User: I have a nanobody designed against a tetratricopeptide repeat family protein from Synechococcus. How does it sit on the target?

Target sequence: MGKGQLTKAIGVGMGLVILSACRSSHLEADSCLADVEANALDRALQRCNRVVKAHPQDPRPRNDRFLLHTLLQNKQAACQDIAQAAALLQASGAKSHNDLRAEILVRADSCR

Starting nanobody: EVQLVESGGGLVQAGGSLRLSCVASGISSRLIAYAWYRQPPGNERDWVATIFLGSPSYADSVKGRFTVSRDNAKNTLYLQMNSLEPEDTATYYCWDFGYMIWGQGTLVTVSS

Model: It rests mainly against the target's helices. In the nanobody's CDR1, I27 meets target A102 and V106, I32 meets L67, and A33 meets L67 and L71. From CDR2, F52 covers target V36, L41 and L71.

In CDR3, F97 touches target L71, and the backbones of F97 and G98 hydrogen-bond to T70 and R107 respectively. Nanobody Y99 lies along target E103, V106 and R107, and M100 against F66, T70, K75 and S110.

Numbering runs sequentially along each chain, without an antibody scheme. Every structure and binding effect here is computed, not measured.

User: What happens with I27V in CDR1 and G98D in CDR3 together?

Model: That design is predicted to bind worse. The shorter V27 loses target A102 and only grazes V106. D98 trades the backbone hydrogen bond to target R107 for a salt bridge, and nanobody R30 pairs with target D64. The new charge pairs apparently do not cover the cost, though neither substitution can be blamed alone. The starting sequence remains the working design, the one each new design builds on and is compared with.

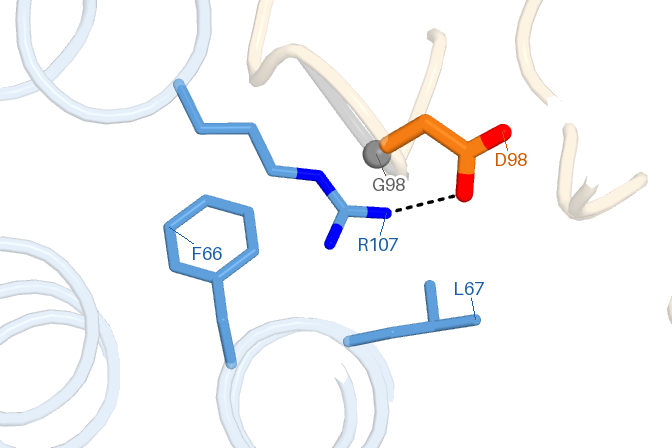
G98D near target F66, L67 and R107, with the old side chain in gray, the new one in orange and target residues in blue. The close-ups each come from a single predicted structure, whose polar contacts are dashed; the text goes by what most predictions agree on, which may be fewer bonds.

User: And F97Y, in CDR3?

Model: This substitution is predicted to strengthen binding, and it enters the working design. Tyrosine keeps the backbone hydrogen bond to target T70 and the contact with L71, and now also presses against T70. Preserving the ring while adding a hydroxyl may give a closer fit beside that threonine.

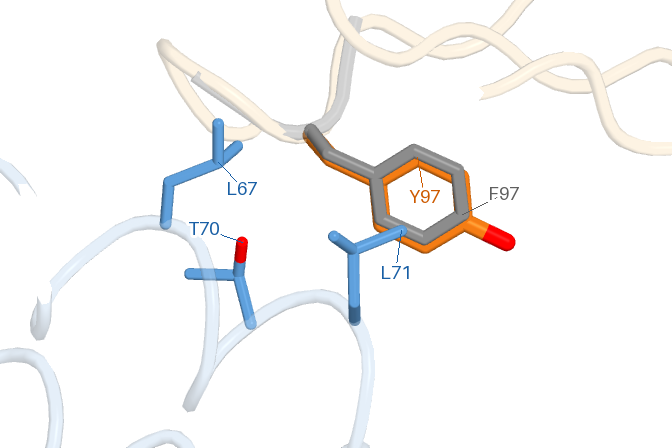
F97Y with target L67, T70 and L71.

User: What does F52D do in CDR2?

Model: It makes the nanobody far less likely to bind, by the model. In the working design, F52 sits among target V36, A38, L41 and L71, all nonpolar. With aspartate, no reliable bound arrangement emerges. The likely reason is that a hydrophobic patch loses its covering ring and is offered a charge that is costly to bury. F52 stays.

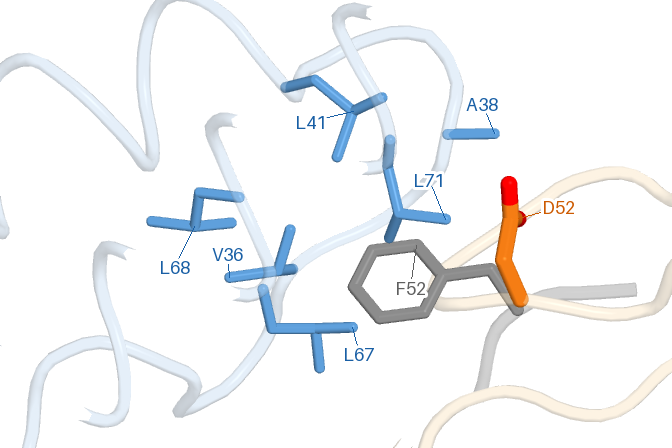
F52D with target V36, A38, L41, L67, L68 and L71.

User: Suppose F52S is combined with Y97N.

Model: The pair is predicted to weaken binding greatly and is set aside. The model cannot place this nanobody with confidence. Small polar side chains replace both rings that touch target L71, which plausibly strips away much of the hydrophobic contact. Their separate shares are unknown.

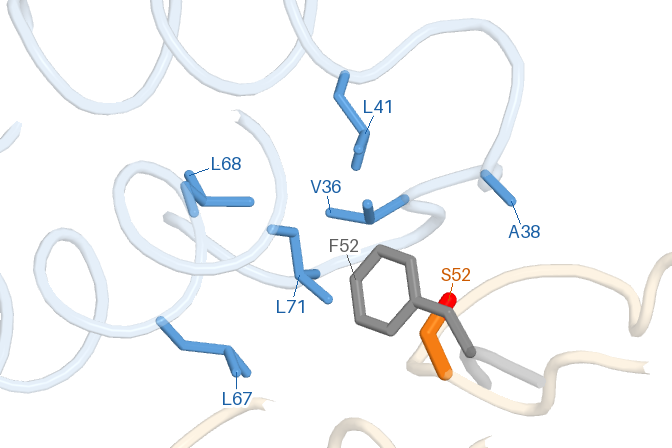
F52S with target V36, A38, L41, L67, L68 and L71.

User: How about R30S in CDR1?

Model: Predicted binding is about the same, so R30 is retained. The arginine only brushes target E103, and serine makes no consistent contact, while nanobody A33 regains a contact with target L67. At this stage there seems to be little at position 30 to lose.

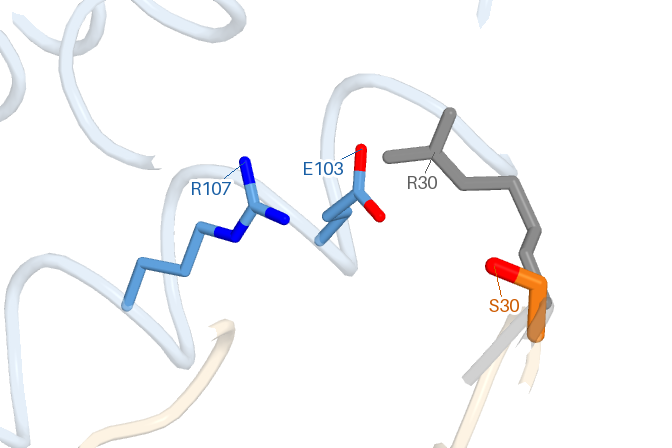
R30S with target E103 and R107.

User: What about I32K, in the same loop?

Model: With I32K the nanobody is more likely to bind, by the model, and this becomes the working design. The contacts do not explain it. I32 touches target L67 in the starting design, but after F97Y it has no lasting hold on the target, and neither does lysine.

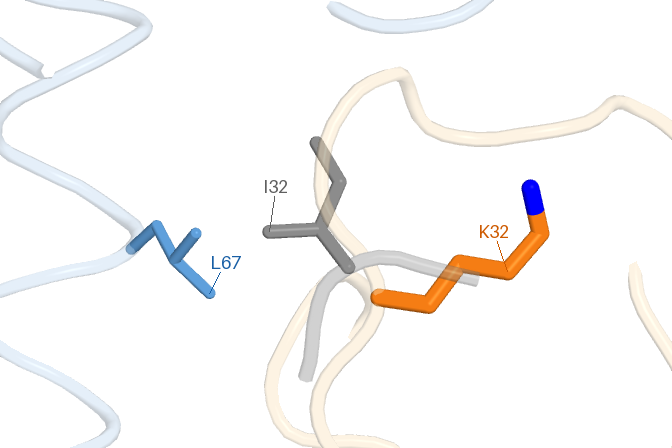
I32K with target L67.

User: And its neighbor, with A33I?

Model: That design is predicted to bind worse, so the alanine stays. Either side chain touches target L71, but the surroundings change. Nanobody V2, L31 and F52 gain contacts with target V106, L67 and E37 respectively. Meanwhile nanobody L53 loses target V36 and E37, and Y97 loses its backbone hydrogen bond to T70. The branched side chain may be too bulky to leave the neighboring loops seated.

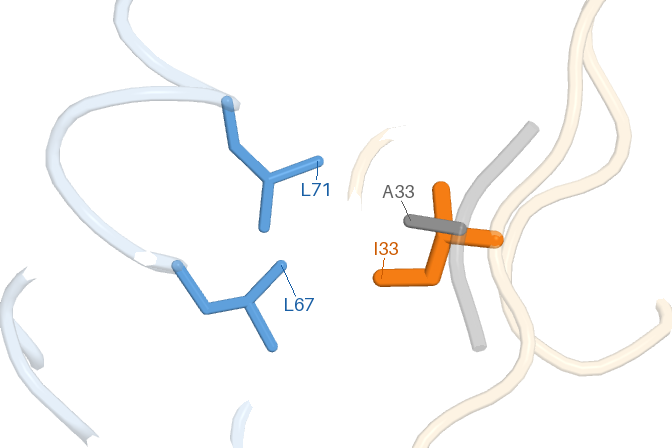
A33I with target L67 and L71.

User: What comes of F52L together with Y97R?

Model: Binding is predicted to weaken sharply, and neither is kept. F52's contacts with target A38, L41 and L71, and Y97's with T70 and L71, give way to an uncertain placement. Leucine is hydrophobic but smaller than phenylalanine, and arginine brings charge to a largely nonpolar spot. Either could contribute.

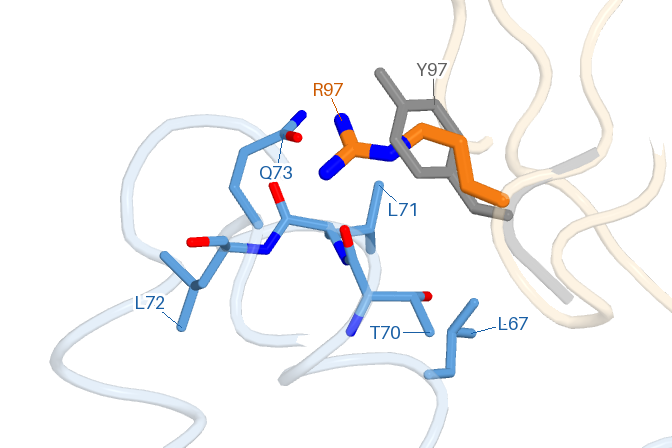
Y97R, with the variant laid onto the earlier design's pose, beside target L67, T70, L71, L72 and Q73.

User: What does G98Q do in CDR3?

Model: It is predicted to bind much worse, and glycine remains. The backbone hydrogen bond to target R107 survives, but the glutamine side chain adds no contact. Elsewhere, nanobody L31 loses target L33, and nanobody L53 loses target E37. Glutamine may take up room without giving anything back, although these small changes hardly explain so large a drop.

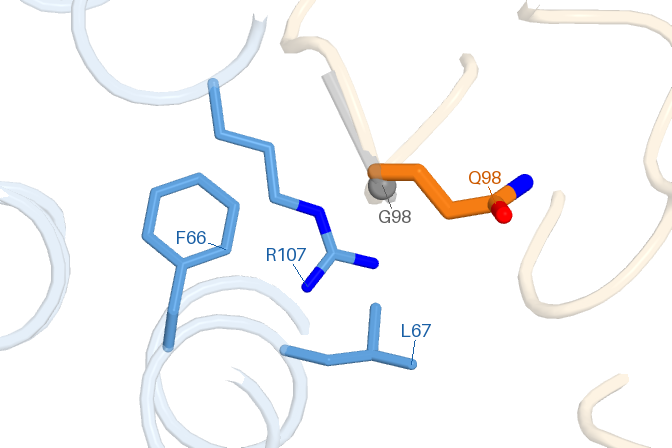
G98Q with target F66, L67 and R107.

User: How does Y97L fare?

Model: By the model, this design is far less likely to bind, so tyrosine stays. Leucine touches the same target residues, T70 and L71, and keeps the backbone hydrogen bond, so the contacts alone give no reason. Perhaps a broad, flat ring fits this surface in a way that a branched side chain cannot.

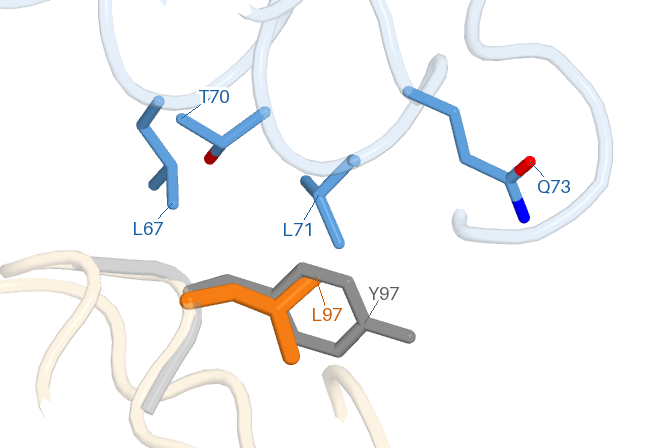
Y97L with target L67, T70, L71 and Q73.

User: And I27R, back in CDR1?

Model: I27R is predicted to weaken binding and is dropped. Arginine keeps target A102 and forms a salt bridge with target D99, but gives up V106. Nanobody R30 gains a backbone hydrogen bond to target E103, while nanobody L53 and M100 lose target E37 and C111 respectively. A salt bridge open to water may be worth less than the contacts it displaces.

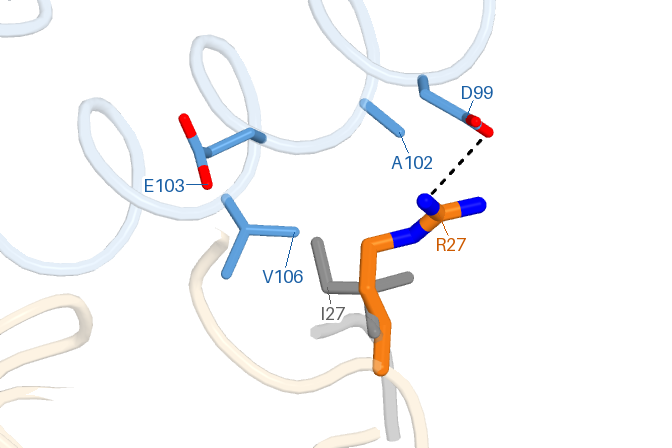
I27R with target D99, A102, E103 and V106.

User: What is the effect of Y97S?

Model: The design is predicted to bind far worse, and it is not carried forward. Serine still contacts target T70 and L71 and keeps the backbone hydrogen bond, but the nanobody shifts. Its Y37 now touches and hydrogen-bonds to target Q73, and its A33 reaches L67, while its I27, L31 and F52 lose target A102, L33 and A38 respectively. This suggests that the ring at 97 helps set the whole orientation.

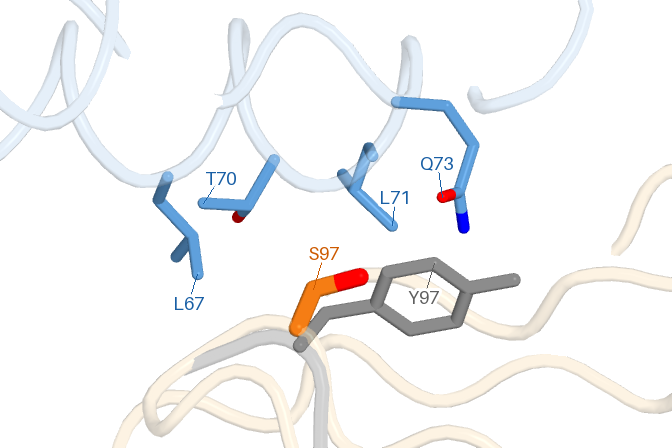
Y97S with target L67, T70, L71 and Q73.

User: What about Y34V in CDR1?

Model: The model rates it less likely to bind, so Y34 stays. Neither residue has a steady target contact, yet other contacts rearrange. Nanobody K32 pairs with target E103, A33 reaches L67 and F52 reaches L68, while nanobody L31, F52 and L53 lose target L33, A38 and V36 respectively. The tyrosine may support the binding loops from behind.

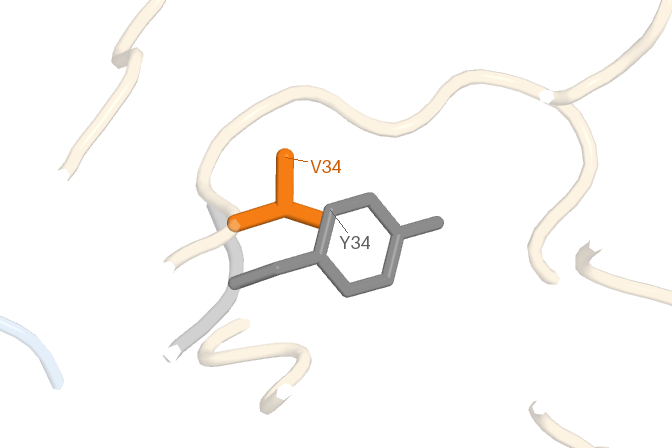
Y34V, with no target residue close enough to be drawn.

User: Take L31I in CDR1 with Y99I in CDR3.

Model: Together they leave predicted binding essentially unchanged, and the working design stands. I31 keeps target L33 and adds L67. I99 keeps target V106 and a backbone hydrogen bond to S110, but loses the tyrosine's contacts with E103 and R107. Nanobody R30 gains a backbone hydrogen bond to E103. The gains and losses may cancel, or each may matter little.

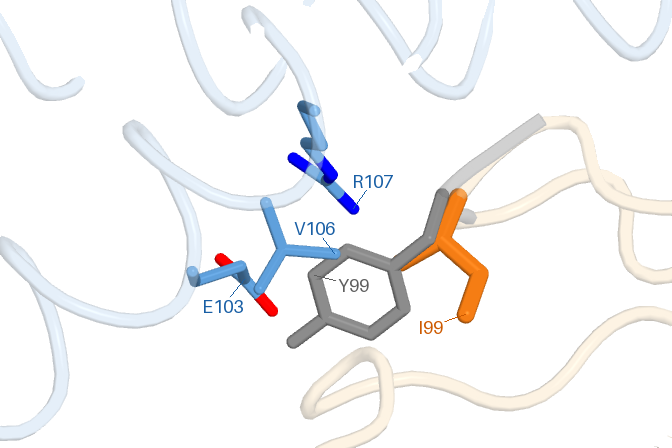
Y99I with target E103, V106 and R107.

User: And I27L with G98Y?

Model: This design is predicted to bind better and takes over as the working design. L27 holds target A102 but loses V106. Y98 keeps the backbone hydrogen bond to target R107, lays its ring against L67, E103 and R107, and hydrogen-bonds to E103. Nanobody R30 gains a salt bridge to E103, though it also comes near the positively charged R107. Nanobody L31 gains target L67, while A33 loses L71.

Tyrosine offers both a broad surface and a hydrogen-bond donor, which may suit this mixed patch where glutamine finds nothing to add. Still, the improvement belongs to the pair, since neither substitution appears alone.

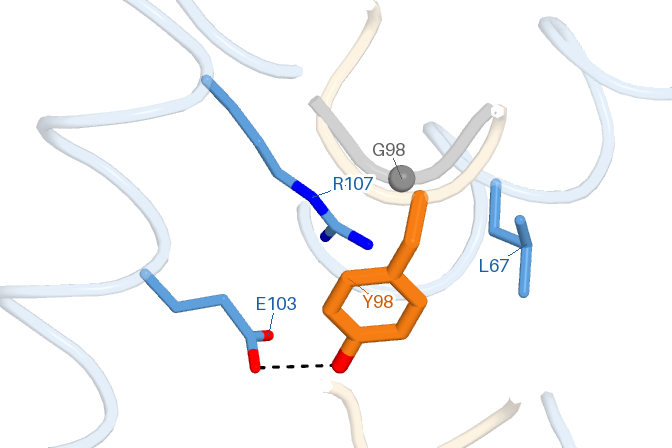
G98Y with target L67, E103 and R107.

User: What does L31I do by itself?

Model: It makes no real difference to predicted binding, and leucine is kept. Both side chains touch target L33 and L67, so this nonpolar spot seems to accept either shape.

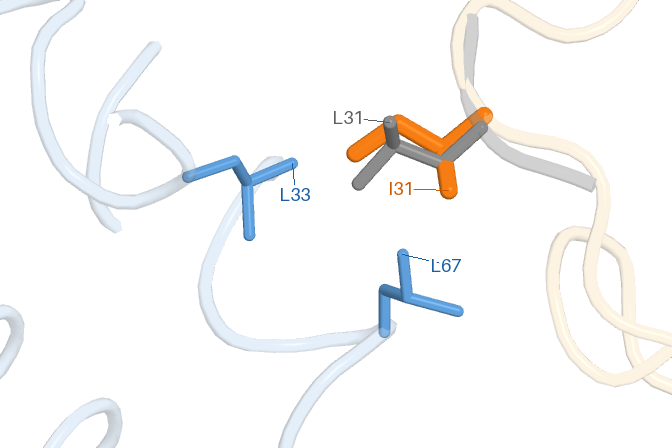
L31I with target L33 and L67.

User: How about S55T in CDR2?

Model: The nanobody is about as likely to bind as before, by the model, so S55 stays. Threonine's extra methyl group turns a glancing touch on target A38 into a firmer contact, apparently too small a gain to matter.

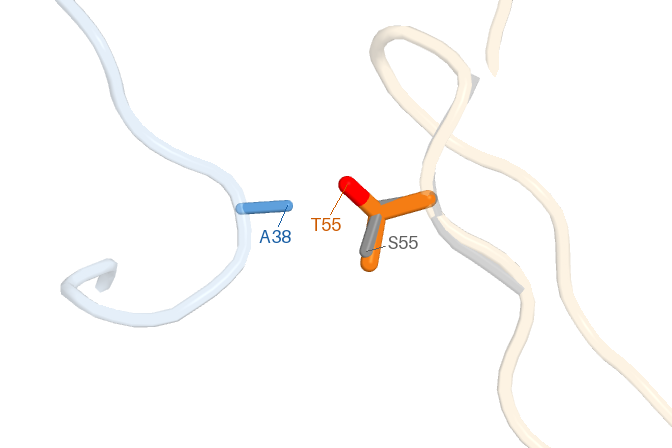
S55T with target A38.

User: And Y97I?

Model: It is predicted to weaken binding severely and is left out. Isoleucine still touches target T70, but loses L71 and the backbone hydrogen bond. The nanobody shifts: its M100 gains target V106, its L27 loses A102, and its R30 loses salt bridges to D64 and E103. As with leucine and serine, the missing ring is the likely cause.

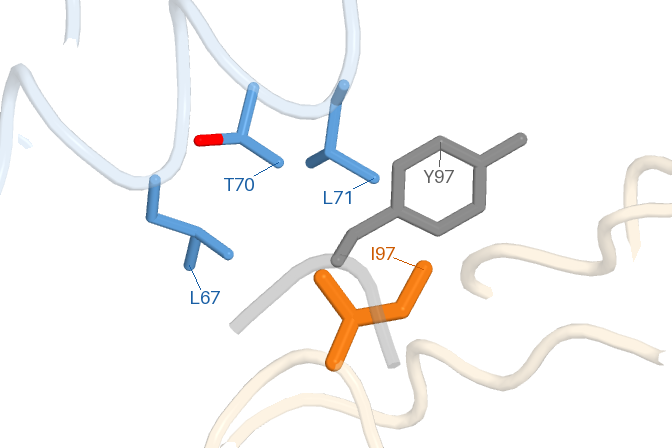
Y97I with target L67, T70 and L71.

User: Which design comes out best overall?

Model: The one carrying I27L, I32K, F97Y and G98Y. It is predicted to bind far better than the starting design, and its interface is modelled with confidence.

Final nanobody: EVQLVESGGGLVQAGGSLRLSCVASGLSSRLKAYAWYRQPPGNERDWVATIFLGSPSYADSVKGRFTVSRDNAKNTLYLQMNSLEPEDTATYYCWDYYYMIWGQGTLVTVSS

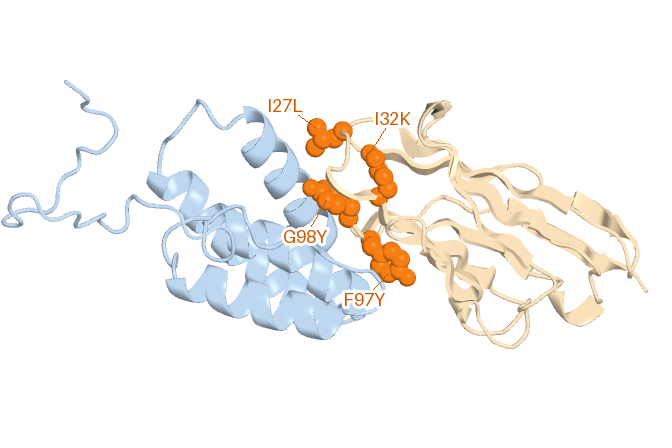
The whole final complex, with the target in pale blue, the nanobody in pale orange and the side chains that differ from the start as orange spheres.

User: So what does this target want from a binder?

Model: Above all, the predictions favor aromatic rings around target L71. Nanobody F52 covers the nonpolar patch of V36, A38, L41 and L71, with L53 alongside on target V36 and E37. At nanobody position 97, tyrosine against target T70 and L71 does better than phenylalanine, and both do far better than the nonaromatic replacements.

The favored design also uses the rest of CDR3. Y98 spans target L67, E103 and R107, Y99 lies along E103, V106 and R107, and M100 meets F66, T70, K75, C79 and S110. Backbone hydrogen bonds tie this stretch to target T70, R107 and S110. In CDR1, the predictions favor nonpolar side chains at 27 and 31, a small alanine at 33, tyrosine at 34 and, for reasons the contacts leave open, lysine at 32. Positions 31 and 55 tolerate conservative changes.

They argue against removing the ring at 52 or 97, putting glutamine at 98, or adding bulk at 33. They also discourage trading nonpolar contact for a salt bridge, as with arginine at 27.